Q: The starting design is a nanobody against a Gordonia protein of peptidase inhibitor family I36.

Target: MKSTHTRLATAGASLALAAGALAVGTSSATAAPIAPSCDVGQYTVTSVVTAKSAATICQWGNGDLEYRGVARSTGNTLCIPVSGVYAQENGSGRYYYVAYNNGYKYSVFDGLGLSIVGPDGILISSEDAL

Nanobody: EVQLVESGGGLVQPGGSLRLSCAASGFTSRYEVMGWFRQAPGQEREFVAAIFVRFGVKDYSDSAEGRFTISRDNAKNTVYLQMNSLKPEDTGVYFCARTPSFTRGTNADVWGQGTQVTVSS

This is the structural model for those sequences.
């Protein structure tokens, strides 16, 4: 959960943020891989960092999942409920996570990358994990 | 303009195999998912399989899992459905579809014309 005073709703890339010290899990973590932190009372399920953004899937104690995303260049953030969890079906045993905000679809592919689809169904961004 | 053309349907005996193809004209990386749906006579169209174009991640209905394999050939802008161990219940018209947002629903925005698959002895 996070208070956001600025929403990505228009023009530019529709990405999300919650900057936090947690992204430095590898201690002196460099500027490159900064993933959003989960809140107190949440567990980190997975994080994906790409060239232009990062996202973390957080889980509350009751099992509810939350997508936390950040656009690295702008610092814009988004914190929204996960609407679906799906097996990747590629033998990895990993999942991908889907969340919606204002018609935008945000997907986190554990170990693979991130994508954003706009309300018109056009792919805005698709990036491999670093 | 995106157009989807299915081929490869036909008549096959139970236990047999078919490979469906979906050739996309105007296909680009501007949409995330391609998929297959089917419709039996008197029934609603149902999800069969989908593939995320960039990452190659796949999803299958319960009835398809283990028997069908979706794949893609990006050089040919073509998506395939390999159907093995076919049963009479698999009979129907198979549609290739582009969906802007994958949720296993039937909310695709571009549909092919369909190709008939008939499984009977």
């Amino acid at each position: 959960m996070k208070s956001t005073h600025t929403r990505l709703a228009t023009a530019g890339a529709s990405l999300a943020l919650a900057a936090g010290a947690l992204a430095v899990g590898t201690s002196s973590a460099t500027a490159a891989p900064i993933a959003p932190s989960c809140d107190v009372g949440q567990y980190t399920v997975t994080s994906v960092v790409t060239a232009k953004s990062a996202a973390t899937i957080c889980q509350w104690g009751n099992g509810d999942l939350e997508y936390r995303g950040v656009a690295r260049s702008t610092g814009n953030t988004l914190c929204i409920p996960v609407s679906g969890v799906y097996a990747q079906e590629n033998g990895s045993g990993r999942y991908y996570y889907v969340a919606y905000n204002n018609g935008y679809k945000y997907s986190v592919f554990d170990g693979l990358g991130l994508s954003i689809v706009g309300p018109d169904g056009i792919l805005i961004s698709s990036e491999d994990a670093l | 303009e995106v157009q989807l053309v299915e081929s490869g349907g036909g008549l096959v005996q139970p236990g047999g195999s078919l490979r469906l193809s979906c050739a996309a004209s105007g296909f680009t990386s501007r949409y995330e998912v391609m998929g297959w749906f089917r419709q039996a006579p008197g029934q609603e169209r149902e999800f069969v399989a989908a593939i995320f174009v960039r990452f190659g991640v796949k999803d299958y209905s319960d009835s398809a899992e283990g028997r069908f394999t979706i794949s893609r050939d990006n050089a040919k802008n073509t998506v395939y459905l390999q159907m093995n161990s076919l049963k009479p219940e698999d009979t129907g018209v198979y549609f290739c579809a582009r969906t802007p947002s994958f949720t296993r629903g039937t909310n695709a925005d571009v549909w092919g014309q369909g190709t008939q698959v008939t499984v009977s002895s």

How does it sit?

A: All structures and outcomes here come from computed models of the complex, not from measurements. Numbering runs sequentially along each chain, without an antibody scheme.

The nanobody lies mostly across the target's strands. In CDR2, Phe52, Phe55 and Val57 gather around target Phe109, while Arg54 pairs with target Asp128. In CDR1, Glu32 pairs with target Lys105, and CDR3 reaches target Tyr100 and Gly121. Each step makes swaps in the best nanobody so far, called the parent.

Q: What comes of Pro100→Arg with Phe102→Glu, in CDR3?

A: Pro100 rests on target Gly121, and Phe102 grazes target Tyr96 and Lys105. The predicted effect is strongly positive, and this becomes the parent. Arg100 still meets Gly121, Glu102 brushes target Tyr100, and binder Ser101 gains a backbone hydrogen bond to Lys105. An acid may suit that lysine's surroundings, but neither swap can be credited alone.

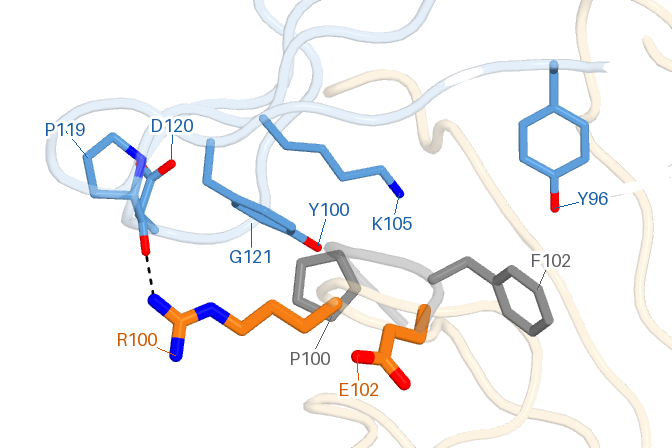
Pro100→Arg and Phe102→Glu near target Tyr100, Lys105 and Gly121, with old side chains gray, new ones orange and target residues blue. Here and below, any dashes link polar atoms that lie close in one sampled model; some don't hold up in repeat predictions, and the text doesn't count them.

Q: And Phe55→Gly with Glu102→Phe?

A: Phe55 lies against target Phe109, Leu112, Gly113, Leu114 and Glu127; Glu102 only skims target Tyr100. The pair underperforms badly in silico, with no reliable placement. Removing the ring at 55 probably empties a largely hydrophobic patch, though both swaps may contribute.

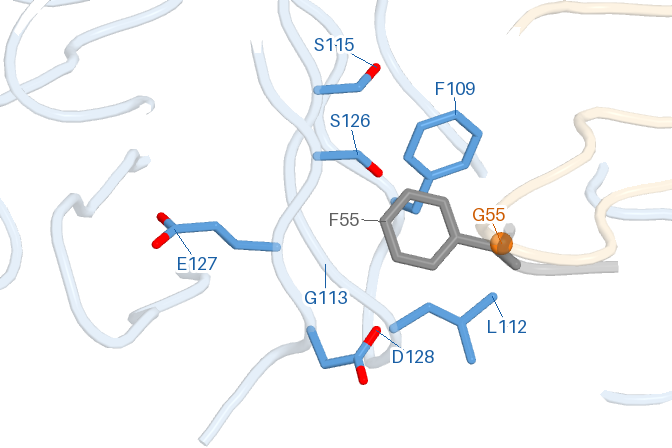
Phe55→Gly laid onto the parent's pose, near target Phe109, Leu112 and Gly113.

Q: What about Phe27→Tyr with Val57→Ser?

A: Phe27, in CDR1, has no lasting target contact, while Val57 nestles against target Gln88, Tyr96 and Phe109. This step is predicted to destabilize the complex greatly, leaving its arrangement uncertain. A small polar serine plausibly fits poorly among aromatic rings, but an effect from position 27 cannot be excluded.

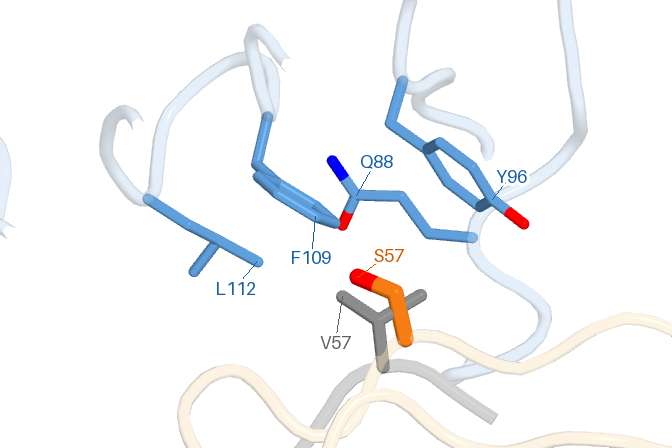
Val57→Ser beside target Gln88, Tyr96 and Phe109.

Q: How does Glu32→His fare?

A: Glu32 forms a salt bridge with target Lys105, hydrogen-bonds to target Ser115 and touches target Val117. The predicted effect is strongly negative, and no dependable pose emerges. Histidine, bulkier and without a negative charge, probably cannot partner the lysine as glutamate does.

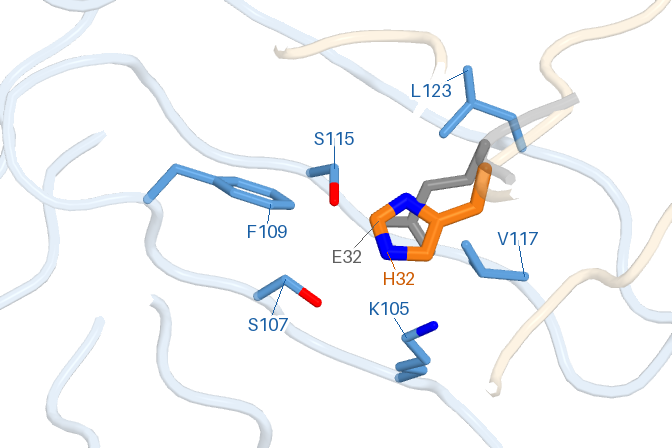
Glu32→His laid onto the parent's pose, near target Lys105, Ser115 and Val117.

Q: And Phe55→Leu?

A: Phe55 covers the patch around target Phe109 and Leu114. Leucine underperforms by a wide margin in silico, and the nanobody cannot be placed with confidence. Hydrophobicity alone seems insufficient; the ring's broad, flat face may be what fits.

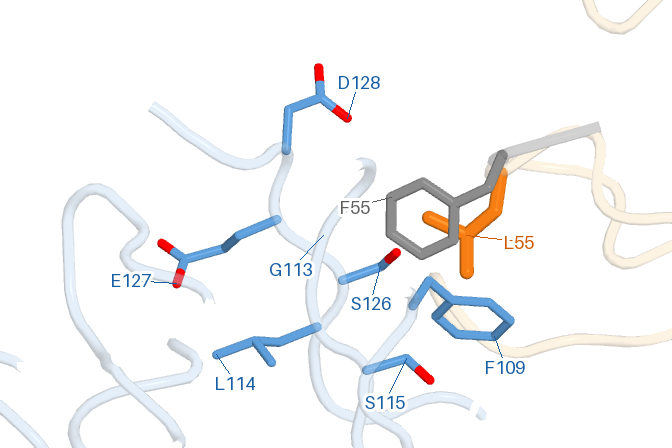
Phe55→Leu laid onto the parent's pose, near target Phe109, Gly113 and Leu114.

Q: What does Tyr31→Ile do in CDR1?

A: Tyr31 makes only glancing contact with target Leu123. The swap outperforms the parent in silico and is carried forward. Ile31 hardly touches Leu123 either, but binder Glu32 now packs against it, and Glu102 gains packing with target Tyr86 and a salt bridge with target Lys105. Binder Arg100 loses its packing on target Gly121, and binder Ser101 its backbone bond to Lys105. The benefit looks indirect, perhaps through resettled loops.

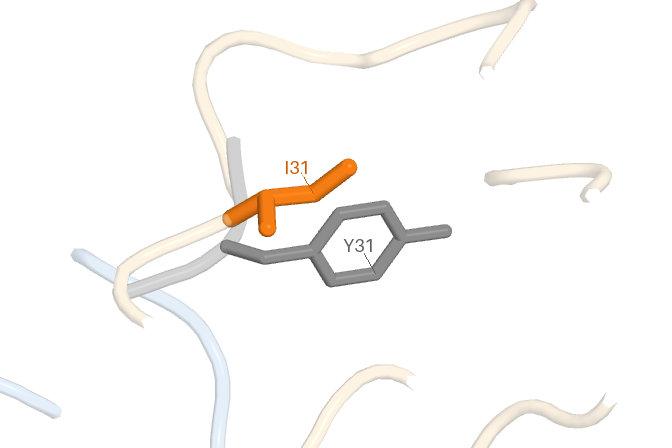
Tyr31→Ile, with no target residue close enough to draw.

Q: What about Arg54→Gln with Glu102→Phe?

A: Arg54 bridges to target Asp128 and bonds to the backbone of target Ser126. Glu102 now engages target Tyr86, Tyr100 and Lys105. The predicted effect is negative. Gln54 hydrogen-bonds to Ser126 and Asp128, Phe102 leans on target Tyr96, and binder Arg100 gains bonds to target Gly103 and Lys105. Both swaps remove salt bridges, so either could be responsible.

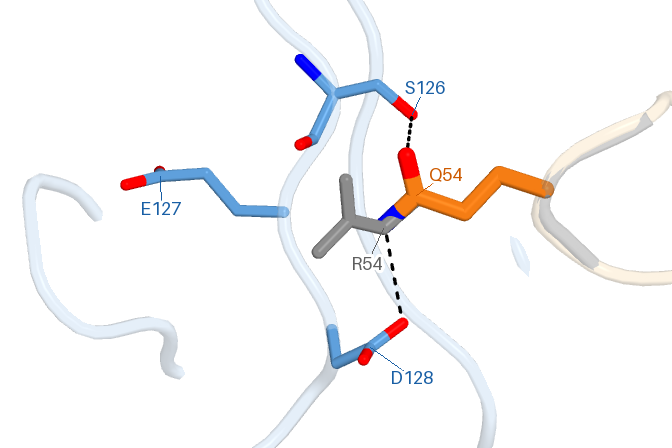
Arg54→Gln beside target Ser126, Glu127 and Asp128.

Q: And Phe55→Leu with Glu102→Phe?

A: Phe55 sits against target Phe109 and its neighbours, and Glu102 pairs with target Lys105. Together the swaps are predicted to destabilize the complex severely, with no trustworthy pose. Leu55 alone has that effect on the earlier parent, so it may be enough here.

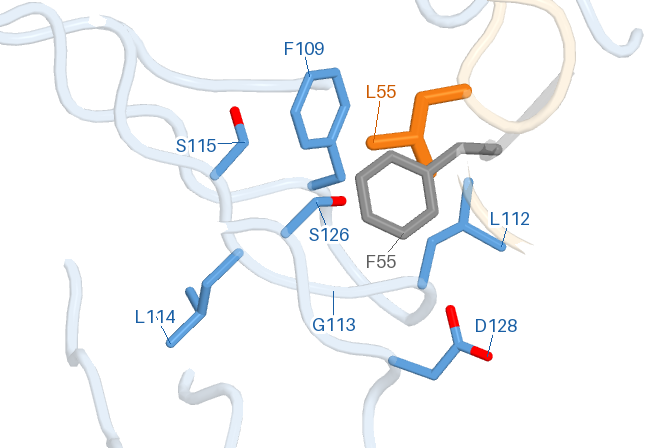
Phe55→Leu beside target Phe109, Leu112 and Leu114.

Q: What of Phe55→Leu alone on this parent?

A: Only the ring lying on target Phe109, Leu112 and Leu114 is replaced. The predicted effect is again strongly negative, and the placement is unresolved. Keeping Glu102 apparently cannot make up for the ring.

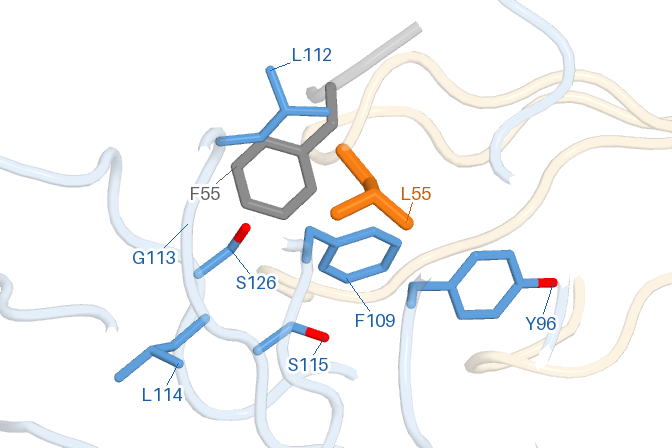
Phe55→Leu laid onto the parent's pose, near target Tyr96, Phe109 and Leu114.

Q: How about Phe52→Leu with Glu102→Tyr?

A: Phe52 presses against target Tyr96 and Phe109, while Glu102 bonds to target Tyr100 and Lys105. This variant underperforms heavily in silico and yields no firm pose. Lost aromatic packing and lost charge pairing are both plausible causes.

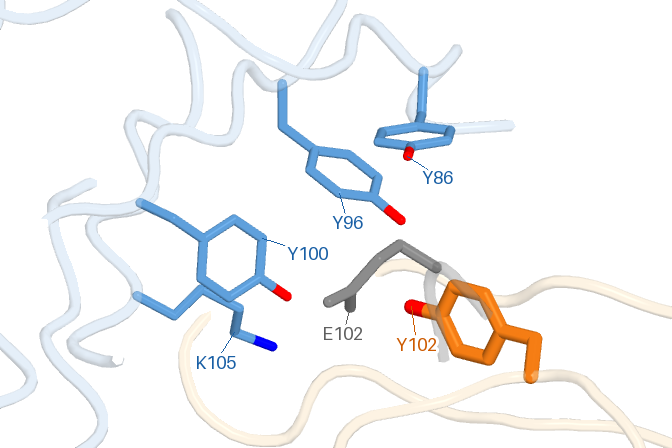
Glu102→Tyr laid onto the parent's pose, near target Tyr86, Tyr96, Tyr100 and Lys105.

Q: And Glu32→His, with Ile31 in place?

A: Glu32 here contacts target Lys105, Ser115, Val117 and Leu123. The swap is predicted to destabilize the complex sharply. His32 keeps the packing on Val117 and Leu123 but loses the salt bridge and hydrogen bond, suggesting that the polar contacts matter most. Binder Glu102 also leaves target Tyr86, while binder Ser101 regains its bond to Lys105.

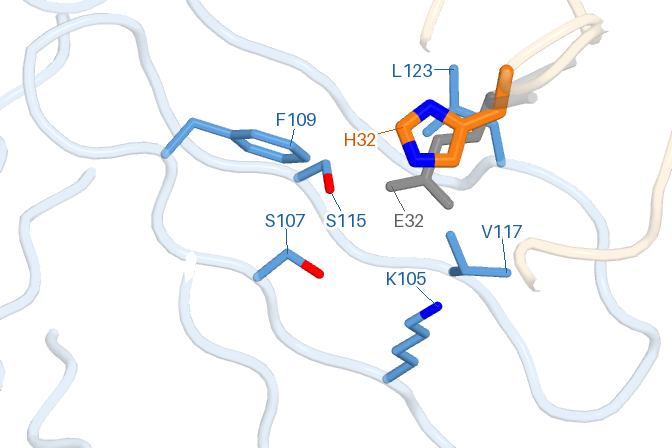
Glu32→His among target Lys105, Ser115, Val117 and Leu123.

Q: What happens with Arg30→Lys and Ile31→Leu?

A: Arg30 rests on target Ile122 and bonds backbone to backbone with target Leu123, which Ile31 just brushes. The pair underperforms in silico. The new residues keep those same contacts, so the contacts do not explain the decline.

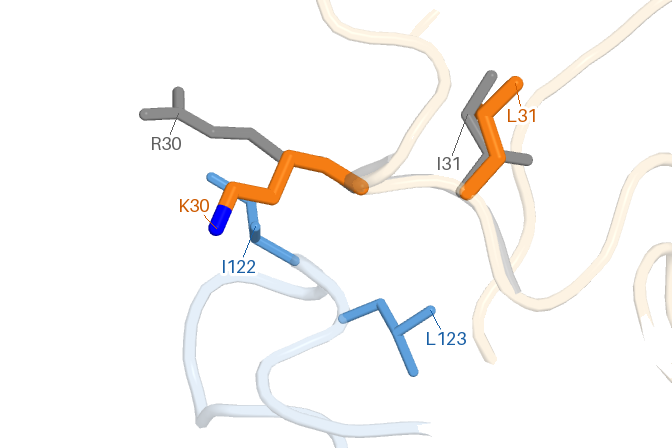
Arg30→Lys and Ile31→Leu beside target Ile122 and Leu123.

Q: And Glu102→Tyr by itself?

A: Glu102 touches target Tyr86, hydrogen-bonds to target Tyr100 and pairs with target Lys105. The predicted effect is negative. Tyr102 packs against target Tyr96 instead, and binder Arg100 picks up contacts with target Gly103, Lys105 and Gly121. These apparently do not repay the loss of the acid's interactions. The drop is larger when Leu52 is also present, which suggests that Phe52's ring matters too.

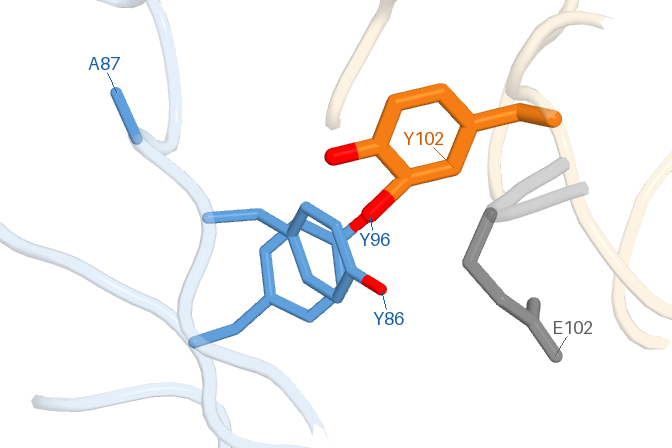
Glu102→Tyr near target Tyr86, Ala87 and Tyr96, with the old binder laid onto the new pose.

Q: What does Phe55→Gly with Glu102→Phe do on this parent?

A: Phe55 covers the patch around target Phe109, and Glu102 has its bridge to target Lys105. In silico the variant underperforms by far, without a settled pose. That fits a need for the ring at 55, though this step does not separate the swaps.

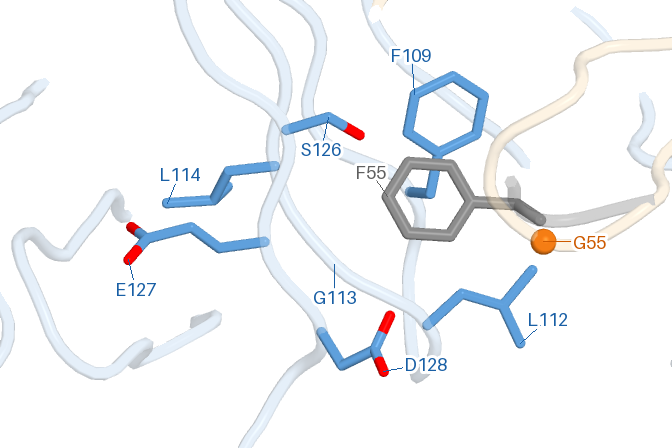
Phe55→Gly laid onto the parent's pose, near target Phe109, Leu112 and Leu114.

Q: And Glu32→Gly with Arg100→Tyr?

A: Glu32 bonds to target Lys105 and Ser115, and Arg100 to the backbone of target Gly118. The predicted effect is strongly negative. Gly32 merely grazes target Leu123, and binder Glu102 loses target Tyr86. Yet the new tyrosine packs widely, against the target's Tyr100, Lys105, Val117, Gly118 and Pro119. Given the histidine results, losing Glu32 probably dominates, but the tyrosine's own effect is unknown.

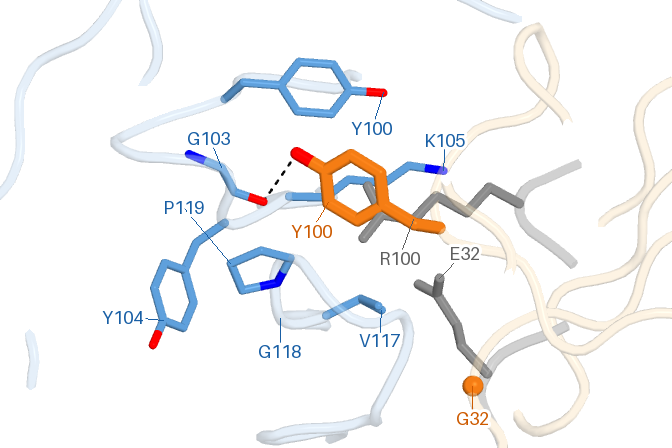
Arg100→Tyr and Glu32→Gly near target Tyr100, Lys105, Val117 and Gly118.

Q: How does Arg54→Gln do alone?

A: Arg54 lies against target Ser126 and pairs with target Asp128. The swap is predicted to destabilize the complex. Gln54 hydrogen-bonds to both, but a neutral amide likely cannot replace the charge attraction. Binder Arg30 also trades target Ile122 and Leu123 for the backbone of Ser126, which may add to the cost.

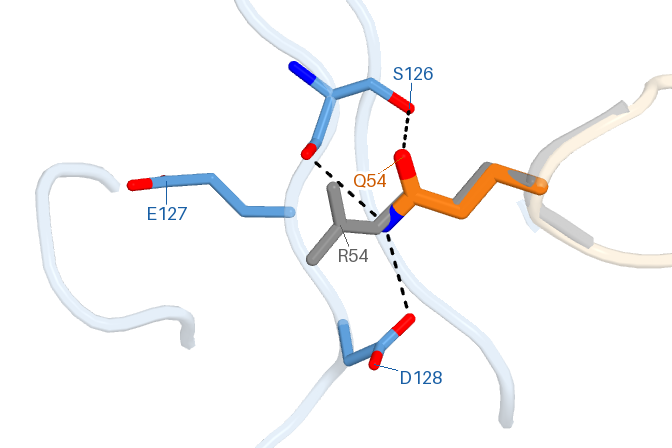
Arg54→Gln next to target Ser126, Glu127 and Asp128.

Q: What about Lys58→Ser, in CDR2?

A: In this parent, Lys58 only skirts target Gln88 and Glu89. The predicted effect is about neutral, so the parent stays. Ser58 touches them just as lightly, suggesting that this side chain contributes little.

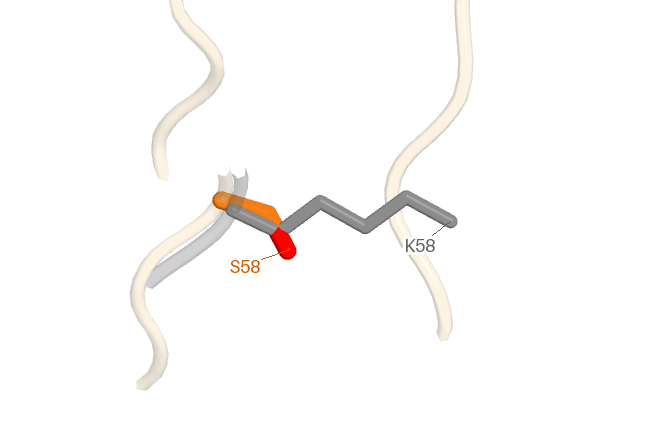
Lys58→Ser, with no target residue near enough to draw.

Q: And Phe52→Tyr with Arg98→Lys?

A: Phe52 sits on target Tyr96 and Phe109, while Arg98, in CDR3, scarcely reaches target Gly121 and Ile122. The pair roughly matches the parent in silico and is not kept. Tyr52 retains the packing and adds a hydrogen bond to Tyr96, and Lys98 bonds to the backbone of Gly121. Keeping the ring and the charge seems tolerated, with no evident gain from the added bonds.

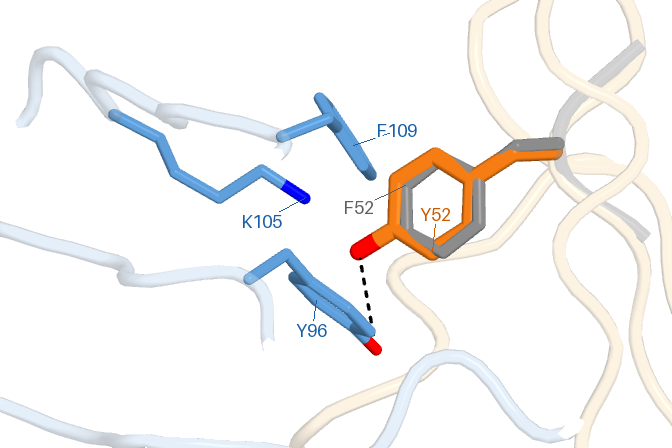
Phe52→Tyr beside target Tyr96, Lys105 and Phe109.

Q: Which design ranks highest overall?

A: The one carrying Tyr31→Ile, Pro100→Arg and Phe102→Glu. It far outperforms the start in silico, and its interface is confidently predicted.

Its sequence: EVQLVESGGGLVQPGGSLRLSCAASGFTSRIEVMGWFRQAPGQEREFVAAIFVRFGVKDYSDSAEGRFTISRDNAKNTVYLQMNSLKPEDTGVYFCARTRSETRGTNADVWGQGTQVTVSS

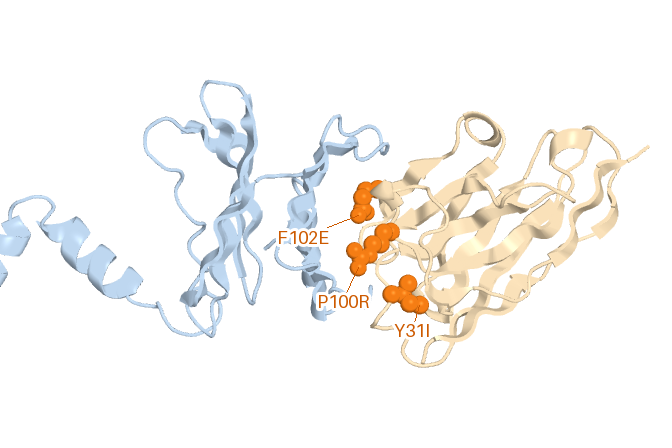
The whole final complex, with the target pale blue, the binder pale orange and side chains that differ from the start as orange spheres.

Q: What does this target want from a binder?

A: The predictions favor a hydrophobic CDR2 cluster around target Phe109: phenylalanine at 55 and, on evidence from paired swaps, an aromatic ring at 52 and valine at 57. Around it they favor complementary charges, with binder Glu32 and Glu102 at target Lys105 and binder Arg54 at target Asp128. Isoleucine is preferred to tyrosine at binder position 31, apparently indirectly. Arg100 belongs to the best design, though its own share is unclear, and position 58 appears tolerant.

They disfavor shrinking Phe55 or removing the acid at 32 most clearly, and to a lesser degree neutralizing Arg54 or putting an aromatic ring at 102. In these models, added packing does not make up for a lost salt bridge.